Designing an antibody against an HK97 gp10 family phage protein

This site mixes oily side chains with acidic and basic ones across helices and loops. A binder has to cover nonpolar surface without stranding the charges beside it. The target is an HK97 gp10 family phage protein from Pseudomonadota, possibly a single domain of it, and the binder is an antibody Fv. All structures and outcomes here are computed predictions, and none is measured in an assay.

Target sequence: MPVAVKLKGVEQEFAKKDRELTKFVNTSMRARAFQALGELKRVTPVDTGRARNSWSISKSGSYFRSSLGGVGSISPELLQPPSSLKIESLYVTNGVNYIDKLNAGSSQQAPSRFIESTVLRYFDIEGLVYLEVT

Starting antibody: VH: EVKLVESGGGLVQPGGSLKLSCAASGITFSKFEMSWVRQTPEKRLEWVAYISASGSYTYYPDTVKGRFTISRDNAKNSLYLQMSSLRSEDTAMYYCAREPSVLGRKWQGAVWGAGTTVTVSS VL: DIQMTQSPSSLSASLGGKVTITCKASQDVYETLAWYQHKPGKGPRLLIQYDEFLQPDIPSRFTGSGSGRDYSFSISNLEPEDIAIYYCLQWYSGRTFGGGTQLEIK

A model of the two together, with the target as the first chain:
Amino acid sequence: MPVAVKLKGVEQEFAKKDRELTKFVNTSMRARAFQALGELKRVTPVDTGRARNSWSISKSGSYFRSSLGGVGSISPELLQPPSSLKIESLYVTNGVNYIDKLNAGSSQQAPSRFIESTVLRYFDIEGLVYLEVT
Amino acid sequence: EVKLVESGGGLVQPGGSLKLSCAASGITFSKFEMSWVRQTPEKRLEWVAYISASGSYTYYPDTVKGRFTISRDNAKNSLYLQMSSLRSEDTAMYYCAREPSVLGRKWQGAVWGAGTTVTVSS
Amino acid sequence: DIQMTQSPSSLSASLGGKVTITCKASQDVYETLAWYQHKPGKGPRLLIQYDEFLQPDIPSRFTGSGSGRDYSFSISNLEPEDIAIYYCLQWYSGRTFGGGTQLEIK
Repeated sequence: MPVAVKLKGVEQEFAKKDRELTKFVNTSMRARAFQALGELKRVTPVDTGRARNSWSISKSGSYFRSSLGGVGSISPELLQPPSSLKIESLYVTNGVNYIDKLNAGSSQQAPSRFIESTVLRYFDIEGLVYLEVT
Repeated sequence: EVKLVESGGGLVQPGGSLKLSCAASGITFSKFEMSWVRQTPEKRLEWVAYISASGSYTYYPDTVKGRFTISRDNAKNSLYLQMSSLRSEDTAMYYCAREPSVLGRKWQGAVWGAGTTVTVSS
Repeated sequence: DIQMTQSPSSLSASLGGKVTITCKASQDVYETLAWYQHKPGKGPRLLIQYDEFLQPDIPSRFTGSGSGRDYSFSISNLEPEDIAIYYCLQWYSGRTFGGGTQLEIK
């Protein structure tokens, strides 16, 4: 089963009245999400490299990749400069049909729930993001 | 006023151990990520430990991994660095640092202590 | 490990002038880059976070810009209190300081 991890920022709601604070919070959320994406690529079990290389991040929960050896896992809309960056929610996704079995601990290379534990390393700041796994 | 005060520095022999402490005041300590940073005698800065606000995640560079342990006691508003297997290259000024964050709809800037000196010498 | 190459190692400039310091990362750091000022006898002072965001109480004559691997930091209208060592820091993966730039005012 493919996986989508939804990231939401609580502080973004508080920042809406202040243009500079909104830019800061959006940039911070993007940076932490990119860190989580990079770490997921490093810790995901490797056989052919397909699962590891199928991680992506976008503003859409329906954007999935399952390509072997692919690059460009960041949707272009997230590469906008801070002045143009608008983020309500981010989705870290993997389109490989066995990724859920890897997350259940089917490989000795990673424990069960390694996806959640990895993402929470970068979103362990109260009031910044609530993690939702769908 | 936000204040960070380091303590526990001193002279120690190679192979020895030392525990640094940092007392925080004037902040909601549990809401902030914290770090230890050192400046070598050559005036280079090195990030030596990071800890998340809850304490659930820590990070160390390879130069100190396995020898240094960062920890926090949020009830006491205190940050710690346990150093062991000390080497002469660990000689530095050690700083406690609060990472910047957004709290209460306000931008909370970074805060640093004045540092505590660790000298590792025979 | 992400290495940061900071240039130049030292600078000399006149009061009221402008200086620019650069940092190049060994890989993309996606604006997860900060600029610090450090004076003897004090802790480092964060000036700019996430490439361009000034910290509270930092004057707007300090600016940062860049993307990908290439980042710049500038001080305009130089004042005597700007004499310090300046460092970039990437914290995208690990945390790595640049080698530092000593600024002198002539």

Numbering runs sequentially along each chain. Antibody residues are marked heavy or light, and unmarked residues belong to the target. Each trial changes the current lead, at first the starting antibody, and is compared with it.

1. How is predicted binding affected by light F53T? It isn't, really, and the change is not kept. In CDR-L2, the phenylalanine rests against K23, F24, T27 and P82, whereas threonine only grazes E20 and K23. The antibody shifts, losing some contacts and gaining others, including a hydrogen bond from light T32 to R30. These gains may offset the missing ring.

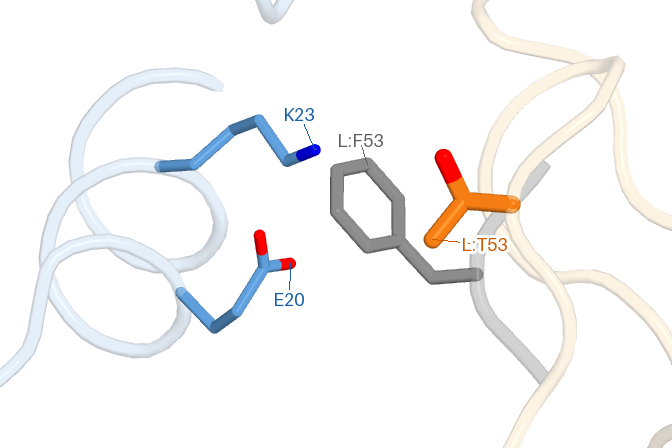
Light F53T near target E20 and K23, with the old binder laid onto the new pose, the old side chain gray, the new one orange and target residues blue. Only one of the repeated predictions is pictured each time, with dashes for its possible hydrogen bonds; the description keeps to bonds found in a majority of the models.

2. Is it correct to say that heavy E33Q with light Y50W outperforms the current lead in predicted binding? No, it does far worse and is dropped. Heavy E33 in CDR-H1 forms a salt bridge with R32, while light Y50 in CDR-L2 lies along F24, T27, S28 and A31 and hydrogen-bonds to S28. The variant cannot be placed reliably. Glutamine lacks the charge, and tryptophan is bulkier and lacks the hydroxyl, so either could be responsible.

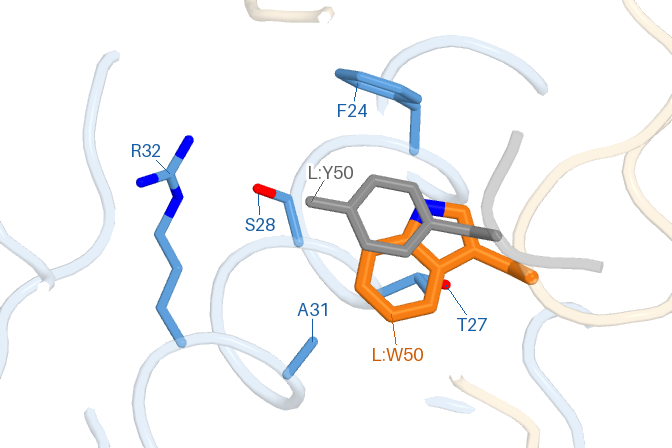
Light Y50W with target F24, T27, S28, A31 and R32.

3. In the model, do light T32V and light F53L tighten or loosen the complex? They tighten it, and this variant becomes the current lead. In CDR-L1, valine settles against A31, which threonine only brushes. Swapping a hydroxyl for a methyl plausibly suits that nonpolar neighbour. Leucine keeps the contacts with K23 and F24, and in CDR-H3, heavy P100 and heavy W107 reach F24 and E20 respectively. Neither change can be credited alone.

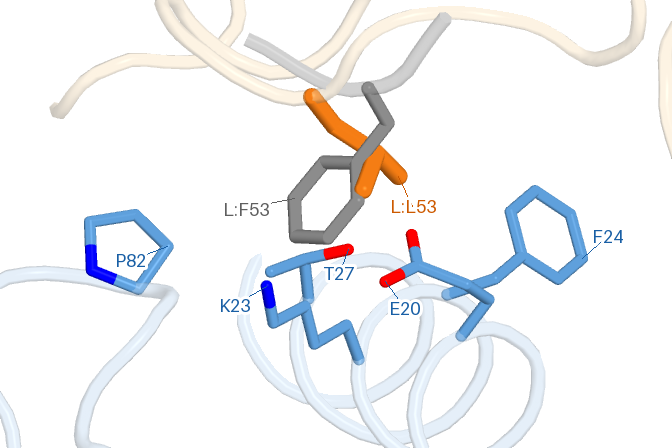
Light F53L with target E20, K23, F24, T27 and P82.

4. What do light V32W and light E52I do to predicted binding? They weaken it greatly, so both are set aside. The valine fits against A31, and light E52 in CDR-L2 hydrogen-bonds to S83, including its backbone. No dependable arrangement emerges for the variant. Tryptophan may be too large beside the helix, and isoleucine's side chain cannot make those hydrogen bonds.

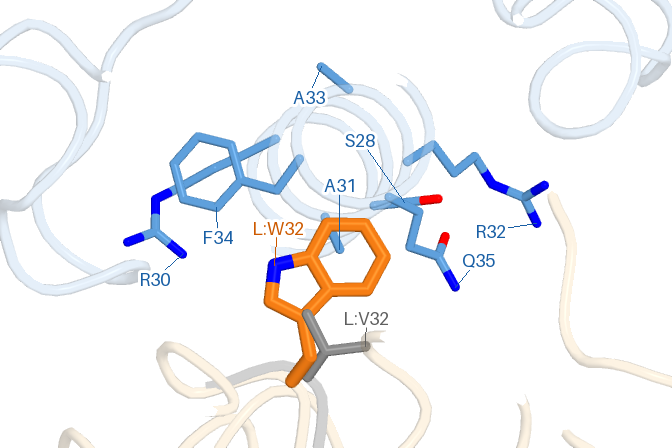
Light V32W, laid onto the earlier design's pose, with target S28 and R30 through Q35.

5. Is heavy R105G with light S93W predicted to outperform the current lead? Yes, and both changes are carried forward. In CDR-H3, arginine leans on F14, while glycine makes only glancing contact with F14 and L21. In CDR-L3, serine scarcely reaches R42, but tryptophan lies against both E39 and R42. A broad ring can cover the hydrocarbon stems of charged residues, and glycine may free the loop to adjust, though their contributions are not separated.

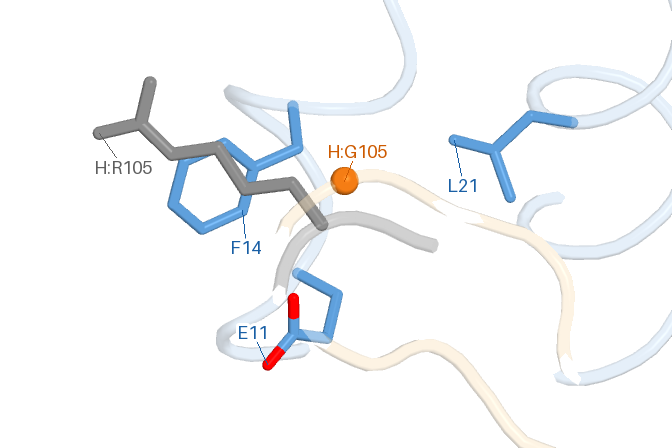
Heavy R105G with target E11, F14 and L21.

6. Does heavy Y57T tighten or loosen the modelled complex? It loosens it, and the tyrosine stays. This CDR-H2 ring spreads over L120, R121 and D124, whereas threonine hardly reaches R121. The shorter side chain probably leaves too much of that patch uncovered, and new light-chain contacts do not make up the difference.

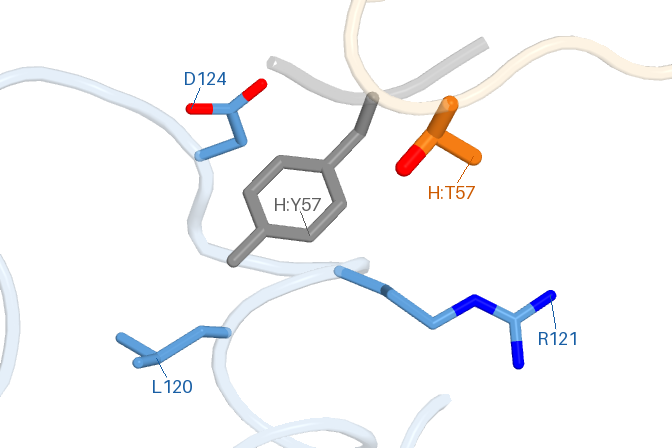
Heavy Y57T with target L120, R121 and D124.

7. How does predicted binding respond to heavy S54A with heavy Y57F? Very negatively, and the current lead stands. The CDR-H2 serine hydrogen-bonds to D124 through its side chain and backbone, and alanine is left with only a faint contact. Phenylalanine still meets R121 but loses L120 and D124. Each change removes a hydroxyl, suggesting that the aspartate needs polar partners, although the cost cannot be assigned to just one.

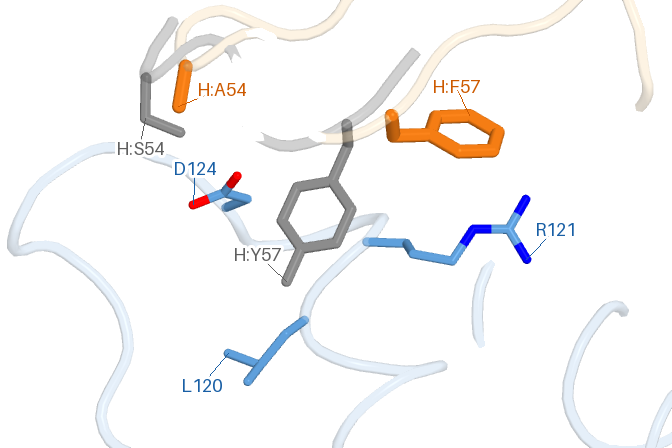
Heavy Y57F and heavy S54A with target L120, R121 and D124.

8. Would it be fair to say that heavy A53D beats the current lead in predicted binding? No, it falls far behind and is discarded. Both alanine and aspartate contact I125 from CDR-H2, but aspartate puts a negative charge close to D124. The antibody shifts, and heavy Y57 loses L120 and D124. Repulsion between the acids is the likely cause.

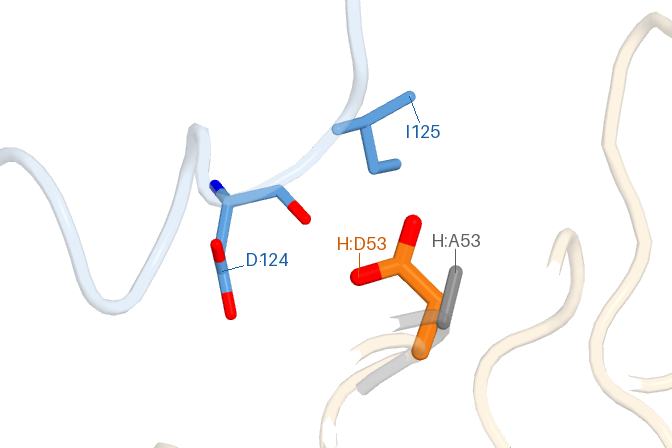
Heavy A53D with target D124 and I125.

9. Is the computed complex tighter or looser with heavy Y57E and heavy S101N? Much looser, so neither is kept. The tyrosine covers L120, R121 and D124, while the CDR-H3 serine only skims F24. The variant has no trustworthy placement. Glutamate could in principle pair with R121, but it removes the ring and brings another acid toward D124. The asparagine's role is unknown.

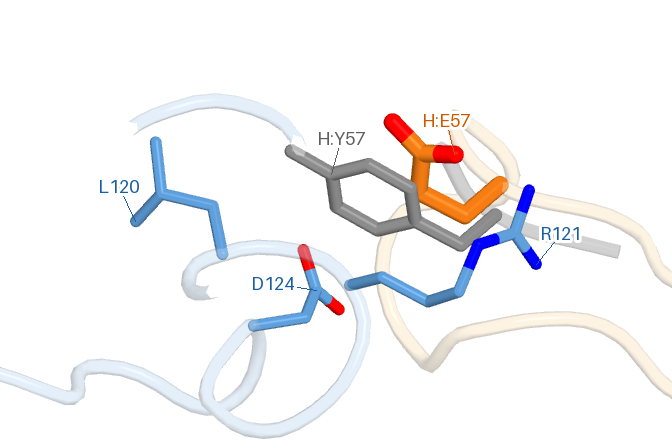
Heavy Y57E, laid onto the earlier design's pose, with target L120, R121 and D124.

10. How is predicted binding affected by light E31Y? Positively, and the variant becomes the current lead. The CDR-L1 glutamate forms a salt bridge with R30. Tyrosine gives that up but lies against R30, Q80, P81 and P82 and hydrogen-bonds to the backbone of L79. Neighbouring light Y30 also gains contact with L79. A ring that spans helix and loop appears to be worth more here than the charge pair.

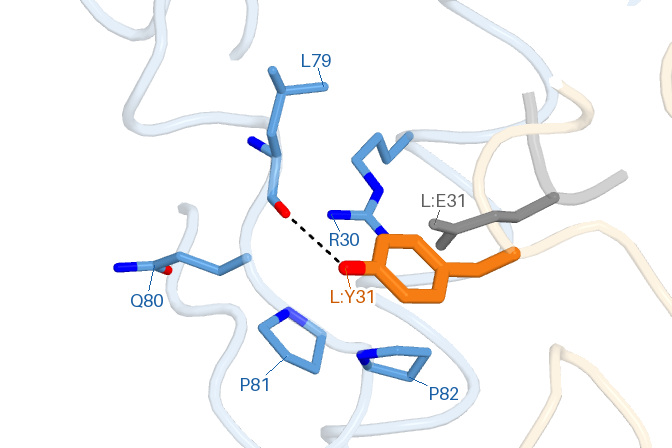
Light E31Y with target R30, L79, Q80, P81 and P82.

11. Does light Y50N with light E52W outperform the current lead in the prediction? No, it underperforms badly and is dropped. Asparagine gives up the tyrosine's contacts from F24 to A31, including the hydrogen bond to S28, and merely brushes P82. Tryptophan rests on P81 and P82 but loses the glutamate's hydrogen bonds to S83. The antibody shifts and light Y31 loses R30, so the pair seems to unseat the light chain.

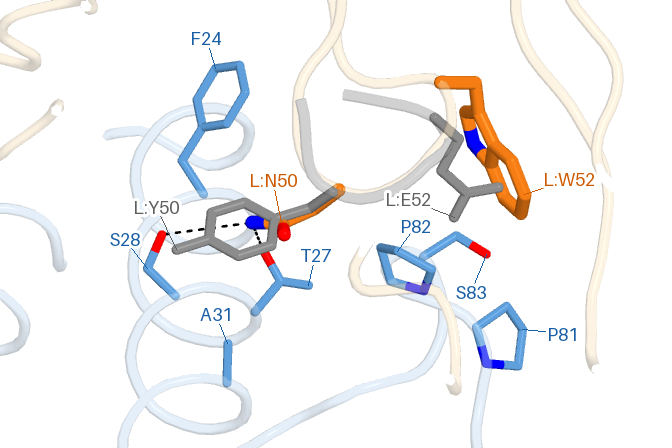
Light E52W and light Y50N with target F24, T27, S28, A31, P81, P82 and S83.

12. In the model, do heavy W107G and light L53P tighten or loosen the complex? They loosen it sharply, leaving the current lead in place. The tryptophan covers L21 and F24, and the leucine meets K23, F24 and P82. The model finds no convincing fit for the variant. Both changes reduce the cover around F24, and proline may also distort CDR-L2.

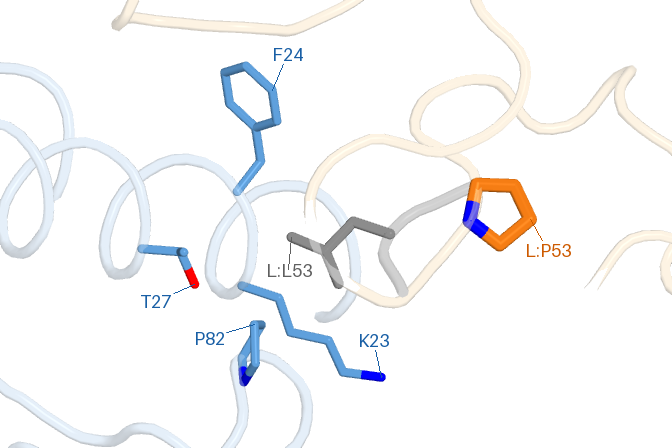
Light L53P, laid onto the earlier design's pose, with target K23, F24, T27 and P82.

13. What happens to predicted binding with heavy S56D and light L53G? It drops steeply, and neither is adopted. The CDR-H2 serine sits at the fringe of D124, and the leucine contacts K23, F24 and P82. The variant's position is uncertain. Aspartate may repel D124, as suspected for heavy A53D, while glycine removes the leucine's packing. Threonine is tolerated at light 53 in trial 1, so lost bulk may not be the whole explanation.

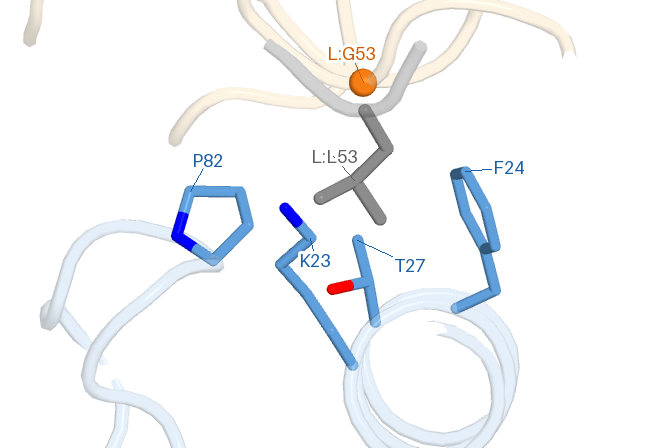
Light L53G with target K23, F24, T27 and P82.

14. Is it correct that light Y92G is predicted to outperform the current lead? No, it underperforms, and tyrosine is retained. Glycine keeps this CDR-L3 position's backbone hydrogen bond to Q35 but loses the ring's packing against F34 and Q35. Farther away, heavy G104 and heavy G105 lose their backbone hydrogen bonds to E11. The ring may therefore help steady the wider interface.

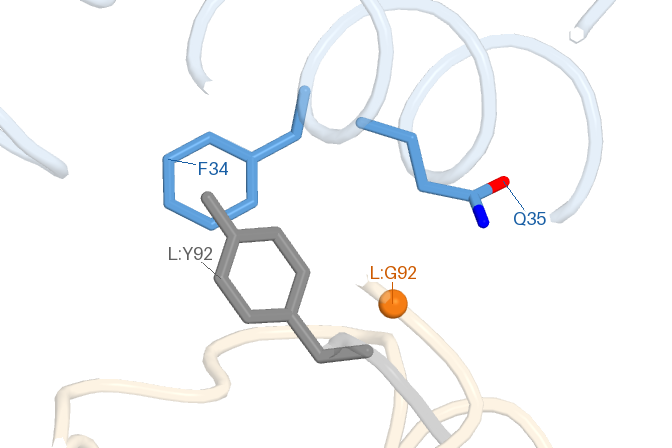
Light Y92G with target F34 and Q35.

15. Do heavy S52T and light W91E tighten or loosen the modelled complex? They loosen it greatly and are not kept. The CDR-H2 serine nestles against D124 and hydrogen-bonds to it, while the CDR-L3 tryptophan bonds to Q35 through its backbone. No reliable complex emerges. Threonine's extra methyl may crowd the aspartate, or the tryptophan may support its loop, but the known contacts do not settle the cause.

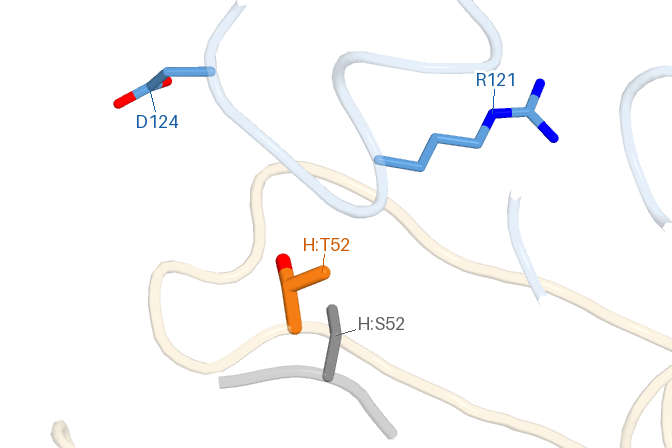
Heavy S52T with target R121 and D124.

The best design overall comes from trial 10 and is predicted to bind far better than the start, with a confidently modelled interface. It carries heavy R105G and light E31Y, T32V, F53L and S93W.

Final antibody: VH: EVKLVESGGGLVQPGGSLKLSCAASGITFSKFEMSWVRQTPEKRLEWVAYISASGSYTYYPDTVKGRFTISRDNAKNSLYLQMSSLRSEDTAMYYCAREPSVLGGKWQGAVWGAGTTVTVSS VL: DIQMTQSPSSLSASLGGKVTITCKASQDVYYVLAWYQHKPGKGPRLLIQYDELLQPDIPSRFTGSGSGRDYSFSISNLEPEDIAIYYCLQWYWGRTFGGGTQLEIK

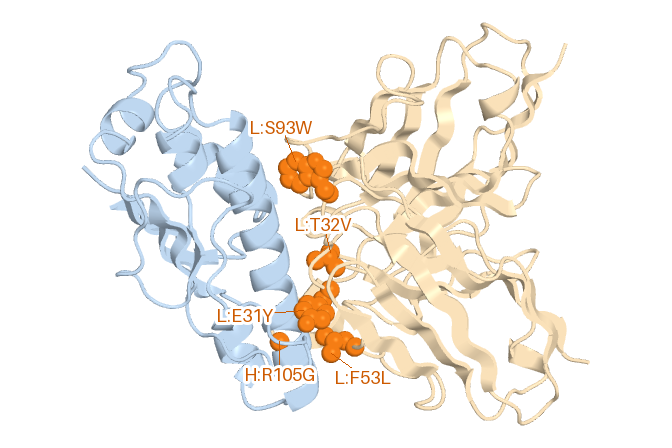
The whole final complex, with the target pale blue, the binder pale orange and the side chains that differ from the start as orange spheres.

What does this target want from a binder? Along its helix, the predictions favor nonpolar and aromatic cover. Heavy V102 and W107 and light Y50 and L53 surround F24, compact light V32 meets A31, and light Y92 covers F34 and Q35. Light W93 extends the cover to G38 and E39. Between R30 and the loop from L79 to P82, they favor tyrosine over glutamate at light 31.

The favored design also keeps specific polar partners. Heavy E33 pairs with R32, light E52 bonds to S83, and the backbone at heavy G104 and G105 bonds to E11. Around D124, it uses small, neutral hydrogen-bond donors at heavy S52 and S54, with the ring of heavy Y57 against nearby R121.

The predictions most clearly disfavor an acid beside D124 and the loss of the ring at heavy 57 or light 92. With less certainty, because the changes come in pairs, they also disfavor a bulky residue at light 32, replacing light Y50 or E52, and stripping side chains away from F24.